Researcher: The target is a PRD domain-containing protein from Solobacterium, possibly just one domain of it, and the binder is a nanobody.

Target: MIDKNSIIERLDILREANIISPTVRKKSELVVNRFLDISDDFDQEKMDVFCVHLAIALSRVEKGECESETDENIVAEIKKNGNYNEASKILNEIEDLFQMEIPEGEKILLLIHICNLLER

Starting nanobody: QVQLQESGGGLVQPGGSLRLSCIASGRTDDILLMGWFRQVPGKERTFVSGITWEDGSAYYVNSVKGRFTISRDRAKNTVYLQMNSLKPEDTAVYYCAALGFESAALYWGQGTQVTVSS

A model of the two together, with the target as the first chain:
Amino acid sequence: MIDKNSIIERLDILREANIISPTVRKKSELVVNRFLDISDDFDQEKMDVFCVHLAIALSRVEKGECESETDENIVAEIKKNGNYNEASKILNEIEDLFQMEIPEGEKILLLIHICNLLER
Amino acid sequence: QVQLQESGGGLVQPGGSLRLSCIASGRTDDILLMGWFRQVPGKERTFVSGITWEDGSAYYVNSVKGRFTISRDRAKNTVYLQMNSLKPEDTAVYYCAALGFESAALYWGQGTQVTVSS
């Protein structure tokens, strides 16, 4: 069972320290709410990690400071993950929700975290 | 695992100064940011100031800008809060906090009392 207050506390600290913008803080919470609608039996530690990395990735996208390169072996490995299709669908929903295109390098990093989270 | 130990609190008259210190120990290689929060009895803990660990960018709540200065010493794993021109409304327990990046772990110190009174 997920304690949402743990996630909100982390997002608030990132926002108060101006590591993420108010817009990114809001978007991150909306994504978390979407995951909680899917299930409430995700691992708490994995969810905390995912949320911090999501918020920072969205901040990089907002600033145009994205990773330029991803190891092709990592890309091939994540595509073999049994959760890859579900994770990709969730990531597409996030892009649609925020009317944004997440650069490929950032997508791969987020897919790794989402796949890990889905390995309940 | 990170342990935080605050020091430097005390009793001071309005207009006075105090310097808070917070030493981080343990696995400090994952620290993304450190900062200070304060809590008045019966109220929620609120942000005062923060500093990003790698690049040293500092952030402040509006009520302390120009009066408080946060700094860090990476060699000593220590963050400082220089508090000048203290006002009665600055009276609170001040807590040091650290947030890890890879771990997303959030650590709190025990708190140090700051009292500004005539």
């Amino acid at each position: 069972m997920i304690d949402k207050n743990s996630i909100i506390e982390r997002l608030d600290i990132l926002r108060e320290a101006n590591i993420i913008s108010p817009t990114v803080r809001k978007k991150s919470e909306l994504v978390v709410n979407r995951f909680l609608d899917i299930s409430d039996d995700f691992d708490q530690e994995k969810m905390d990690v995912f949320c911090v990395h999501l918020a920072i990735a969205l901040s990089r996208v907002e600033k145009g400071e994205c990773e330029s390169e991803t190891d092709e072996n990592i890309v091939a490995e994540i595509k073999k993950n049994g959760n890859y299709n579900e994770a990709s669908k969730i990531l597409n929903e996030i892009e649609d929700l925020f009317q944004m295109e997440i650069p490929e390098g950032e997508k791969i990093l987020l897919l790794i975290h989402i796949c890990n989270l889905l390995e309940r | 695992q990170v342990q935080l130990q605050e020091s430097g609190g005390g009793l001071v008259q309005p207009g006075g100064s105090l310097r808070l210190s917070c030493i981080a120990s343990g696995r400090t290689d994952d620290i993304l940011l450190m900062g200070w929060f304060r809590q008045v009895p019966g109220k929620e803990r609120t942000f005062v100031s923060g500093i990003t660990w790698e690049d040293g960018s500092a952030y402040y709540v509006n009520s302390v800008k120009g009066r408080f200065t946060i700094s860090r010493d990476r060699a000593k794993n220590t963050v400082y809060l220089q508090m000048n021109s203290l006002k009665p409304e600055d009276t609170a327990v001040y807590y040091c906090a650290a947030l890890g990046f890879e771990s997303a772990a959030l650590y709190w110190g025990q708190g140090t009392q700051v009292t500004v009174s005539s």

Where do they meet?

Modeller: At a mostly helical site, where the target's hydrophobic Ile13, Leu14, Ala17, Ile19, Val49, Val52 and Ile56 lie among polar residues. Numbering is sequential along each chain, without an antibody scheme. All structures and binding effects here are computed and would need experiments to confirm them.

Researcher: In the binder's CDR3, Glu102 grazes target Val49 and His53, while Leu106 rests against Glu9 and Ile13. What about serine in place of Glu102 and tyrosine in place of Leu106?

Modeller: Predicted affinity is much lower. No reliable pose emerges, so contacts cannot show which swap is responsible.

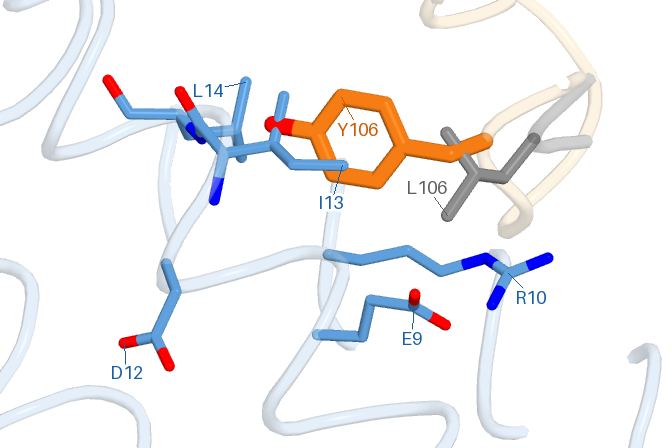
Tyrosine (orange) in place of Leu106 (gray), overlaid on the earlier pose near target Glu9 and Ile13 (blue). Here and below, any dashes link polar atoms that lie close in one sampled model; a bond that most other predictions lack is treated as absent in the text.

Researcher: CDR2's Tyr59 touches target Ala17 and Asn18, and CDR3's Leu99 touches Leu14. Suppose we have isoleucine in place of Tyr59 and histidine in place of Leu99?

Modeller: This variant is predicted to bind far more weakly, with no dependable pose. Polar histidine may suit the hydrophobic patch poorly, though neither swap is isolated.

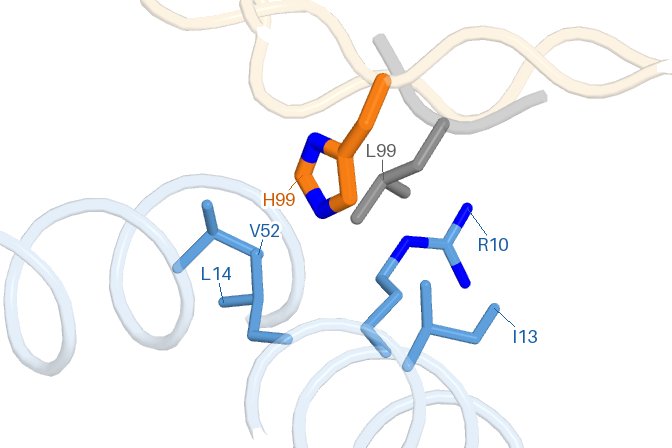
Histidine in place of Leu99, near target Ile13 and Leu14.

Researcher: And proline in place of Leu32, which contacts target Ile19 from CDR1?

Modeller: Predicted affinity is lower. Proline makes no lasting contact, and binder Leu33 and Thr52 lose target Ile19, while binder Phe101 trades His53 for Leu14 and Ile19. Proline's rigidity may reshape the loop.

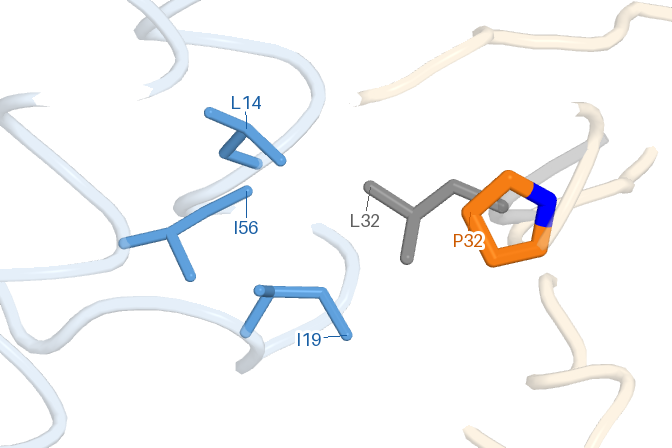
Proline in place of Leu32, near target Ile19.

Researcher: Its neighbour Leu33 lies against target Ile13 and Ile19. How does tyrosine in place of Leu33 fare?

Modeller: It is predicted to bind more weakly. The ring touches Ile13 and Ala17, and binder Tyr59 gains a hydrogen bond to Ala17's backbone. These contacts alone don't explain the decline.

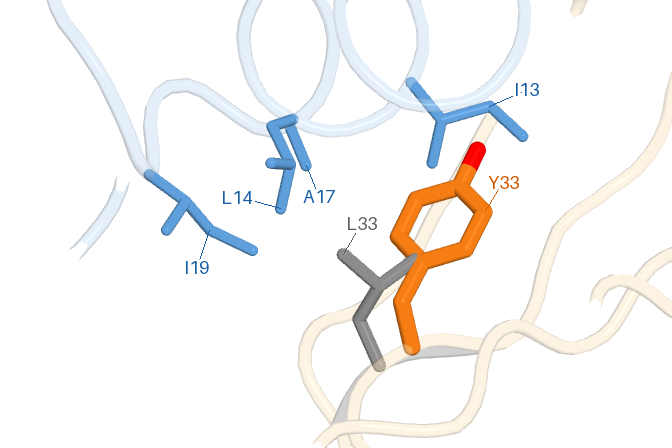
Tyrosine in place of Leu33, near target Ile13, Ala17 and Ile19.

Researcher: What about leucine in place of Tyr59, against target Ala17 and Asn18?

Modeller: Predicted affinity is lower. Both contacts persist, leaving the cause unclear.

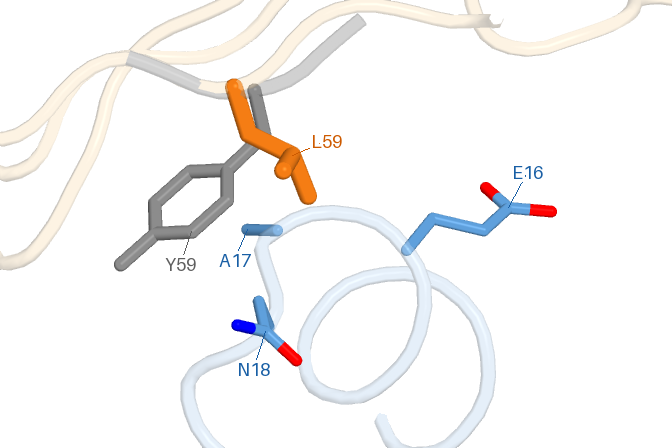
Leucine in place of Tyr59, near target Ala17 and Asn18.

Researcher: In CDR3, Leu99 meets target Leu14, and Phe101 meets His53 and Ile56. What happens with isoleucine in place of Leu99 and serine in place of Phe101?

Modeller: Much weaker binding is predicted, and the pose is uncertain. Altered branching at 99, lost hydrophobic bulk at 101, or both could be responsible.

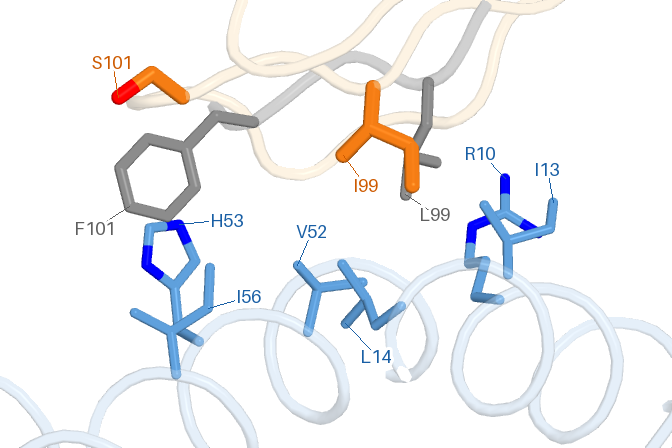
Isoleucine in place of Leu99 and serine in place of Phe101, near target Leu14, His53 and Ile56.

Researcher: Take valine in place of Phe101, by target His53 and Ile56, with leucine in place of Ala105, a CDR3 residue that brushes target Arg10. What follows?

Modeller: Predicted affinity is far lower, again without a trustworthy pose. Valine may be too short, or leucine may crowd the loop.

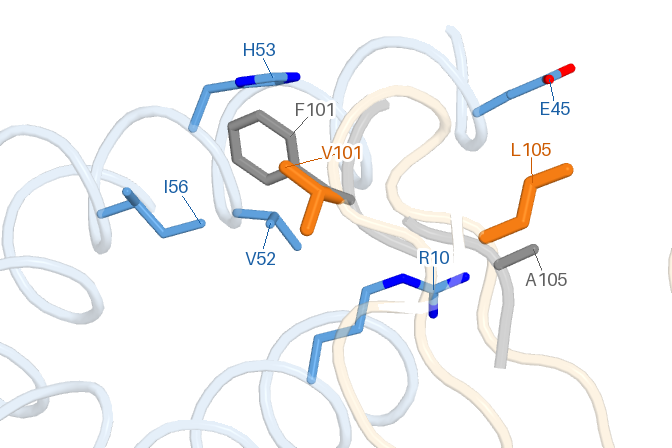
Valine in place of Phe101 and leucine in place of Ala105, near target Arg10, His53 and Ile56.

Researcher: How about isoleucine in place of Leu32 and phenylalanine in place of Leu99? Those leucines touch target Ile19 and Leu14, respectively.

Modeller: The variant is predicted to bind much more weakly. Ile32 leaves Ile19 and only skims target Ile56, while Phe99 reaches target Arg10, Leu14 and Val52. Wider contact need not mean better fit: the ring may be too bulky, or losing Ile19 may cost more.

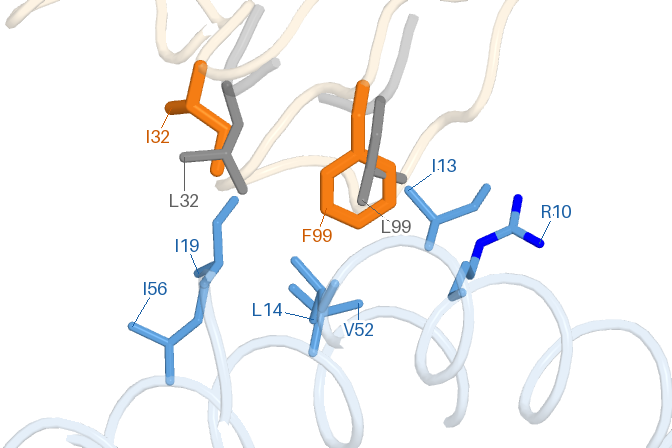
Isoleucine in place of Leu32 and phenylalanine in place of Leu99, near target Leu14, Ile19 and Val52.

Researcher: Still on the starting design, Leu33 contacts target Ile13 and Ile19, and Phe101 contacts His53 and Ile56. What of phenylalanine in place of Leu33 with leucine in place of Phe101?

Modeller: Predicted affinity is higher, and this becomes the working design. Phe33 covers Ile13 and Ala17, while Leu101's backbone hydrogen-bonds to His53. The ring may suit that nonpolar surface, and leucine may let CDR3 settle, but neither swap can be credited alone.

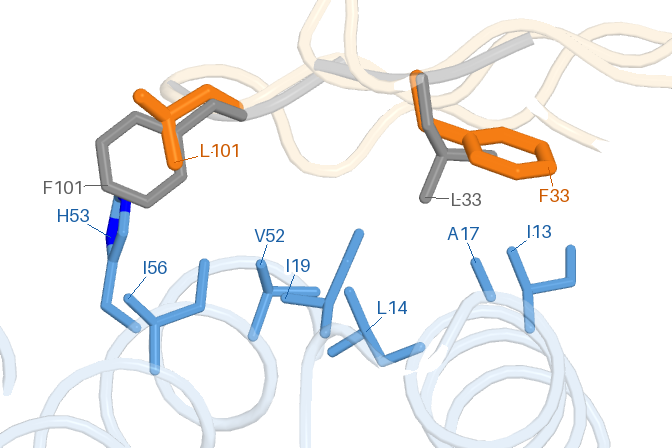
Phenylalanine in place of Leu33 and leucine in place of Phe101, near target Ile13, Ala17 and His53.

Researcher: And glutamine in place of Thr52, which touches target Ile19 from CDR2?

Modeller: It is predicted to bind more tightly and joins the working design. Glutamine keeps the Ile19 contact and hydrogen-bonds to target Ala17's backbone, probably thanks to its longer reach.

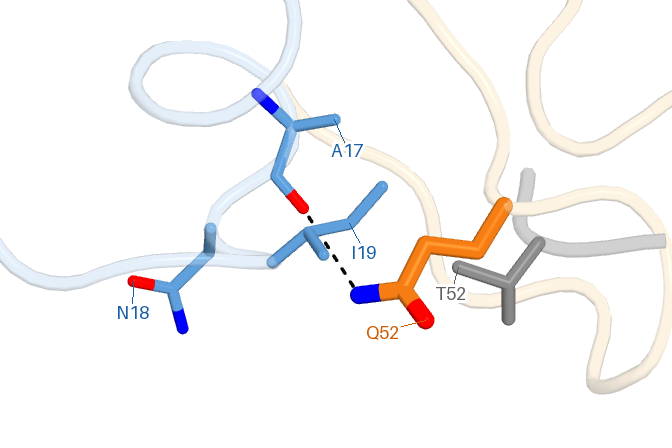
Glutamine in place of Thr52, near target Ala17 and Ile19.

Researcher: What does tyrosine in place of Leu106 do alone, where leucine meets target Glu9 and Ile13?

Modeller: Predicted affinity is much lower than the working design's. With no reliable pose the reason is tentative, but a large ring with a polar tip may not fit there.

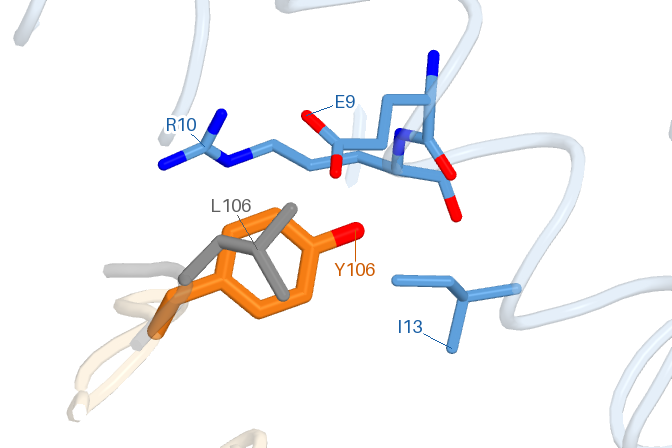
Tyrosine in place of Leu106, near target Glu9 and Ile13.

Researcher: And tyrosine in place of Phe33, over target Ile13 and Ala17?

Modeller: Weaker binding is predicted. Both contacts remain, and the only addition is a hydroxyl, which may shed water without finding a partner. That would also fit tyrosine's earlier result here.

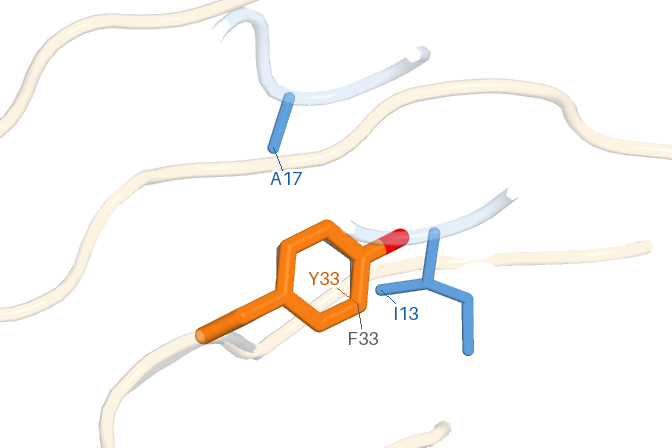
Tyrosine in place of Phe33, near target Ile13 and Ala17.

Researcher: How does methionine in place of Tyr59 do, beside target Ala17 and Asn18?

Modeller: Predicted affinity is about unchanged, so tyrosine stays. Methionine keeps both contacts, although binder Phe37 loses target Ile13 and binder Gln52 loses its hydrogen bond. Why those losses cost so little is unclear.

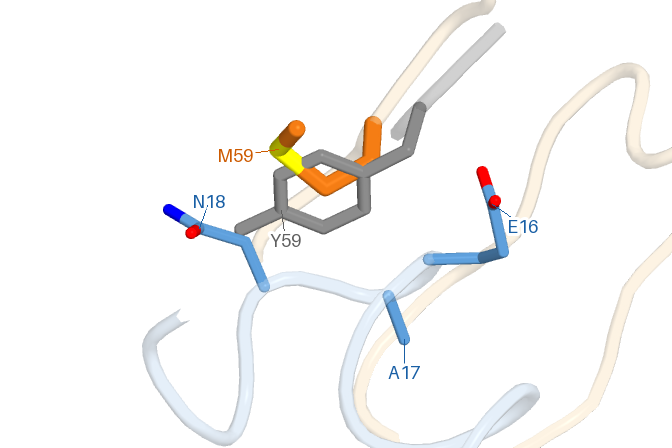
Methionine in place of Tyr59, near target Ala17 and Asn18.

Researcher: Phe33 covers target Ile13 and Ala17. CDR3's Ala104 sits against target Asp48, Val49 and Val52, its backbone hydrogen-bonded to Arg10. What about valine in place of Phe33 and serine in place of Ala104?

Modeller: Predicted affinity is far lower. Val33 keeps only Ala17, while Ser104 loses Asp48 but retains the rest. Uncovering Ile13 or putting a hydroxyl beside two valines could each be costly.

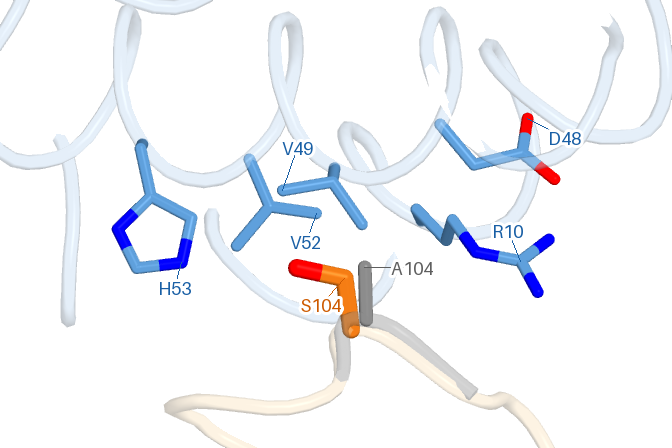
Serine in place of Ala104, near target Arg10, Asp48, Val49 and Val52.

Researcher: And threonine in place of Tyr59, against target Ala17 and Asn18?

Modeller: This variant is predicted to bind more tightly and becomes the working design. Threonine retains both contacts and hydrogen-bonds to target Glu16's backbone. Its short side chain probably places a hydroxyl where tyrosine cannot, while isoleucine, leucine and methionine have none.

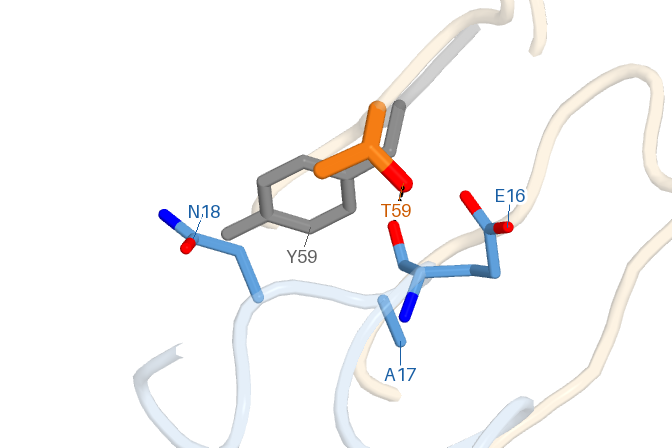
Threonine in place of Tyr59, near target Glu16, Ala17 and Asn18.

Researcher: In CDR3, Leu99 now contacts target Ile13 and Leu14, and Ser103 grazes Val49. What comes of valine in place of Leu99 and asparagine in place of Ser103?

Modeller: Much weaker binding is predicted. Val99 loses Leu14 and scarcely reaches Ile13, while Asn103 still only brushes Val49. Binder Thr59's hydrogen bond also moves from Glu16 to Ala17. Valine is probably too short, though asparagine may contribute.

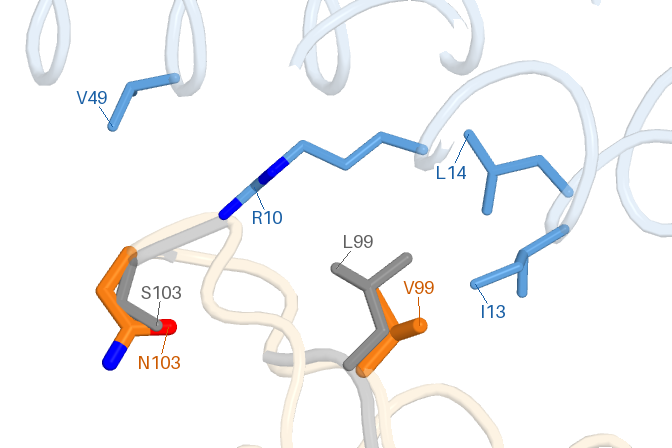
Valine in place of Leu99 and asparagine in place of Ser103, near target Ile13, Leu14 and Val49.

Researcher: Which design is best overall?

Modeller: The one carrying Phe33, Gln52, Thr59 and Leu101. Its predicted affinity is far higher than the starting nanobody's, and its interface is modelled with confidence.

Final nanobody: QVQLQESGGGLVQPGGSLRLSCIASGRTDDILFMGWFRQVPGKERTFVSGIQWEDGSATYVNSVKGRFTISRDRAKNTVYLQMNSLKPEDTAVYYCAALGLESAALYWGQGTQVTVSS

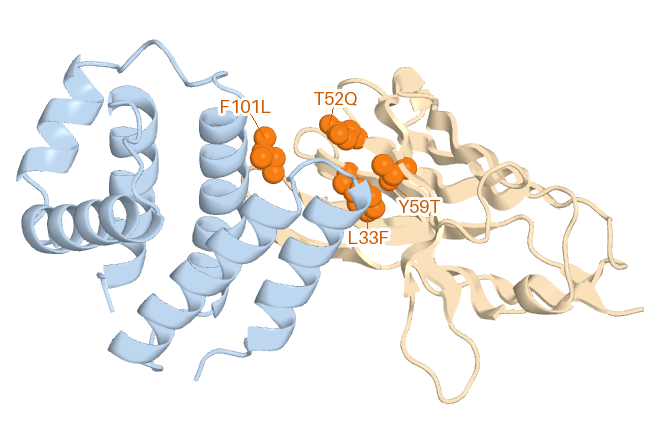
The final complex, with the target pale blue, the binder pale orange and the changed side chains as orange spheres.

Researcher: What does this target want from a binder?

Modeller: The predictions favor a closely fitted hydrophobic centre, with binder Leu32, Phe33, Phe37, Leu99 and Leu106 covering target Ile13, Leu14, Ala17 and Ile19. Beside it, they favor polar side chains sized to reach the target's backbone: Gln52 to Ala17 and Thr59 to Glu16. In CDR3, Leu101 and small Ala104 offer backbone hydrogen bonds to target His53 and Arg10.

They disfavor proline at binder position 32, tyrosine at 33 or 106, and leucine at 59. Replacing Leu99 or shrinking position 101 to valine or serine also looks costly, although that evidence comes only from paired swaps.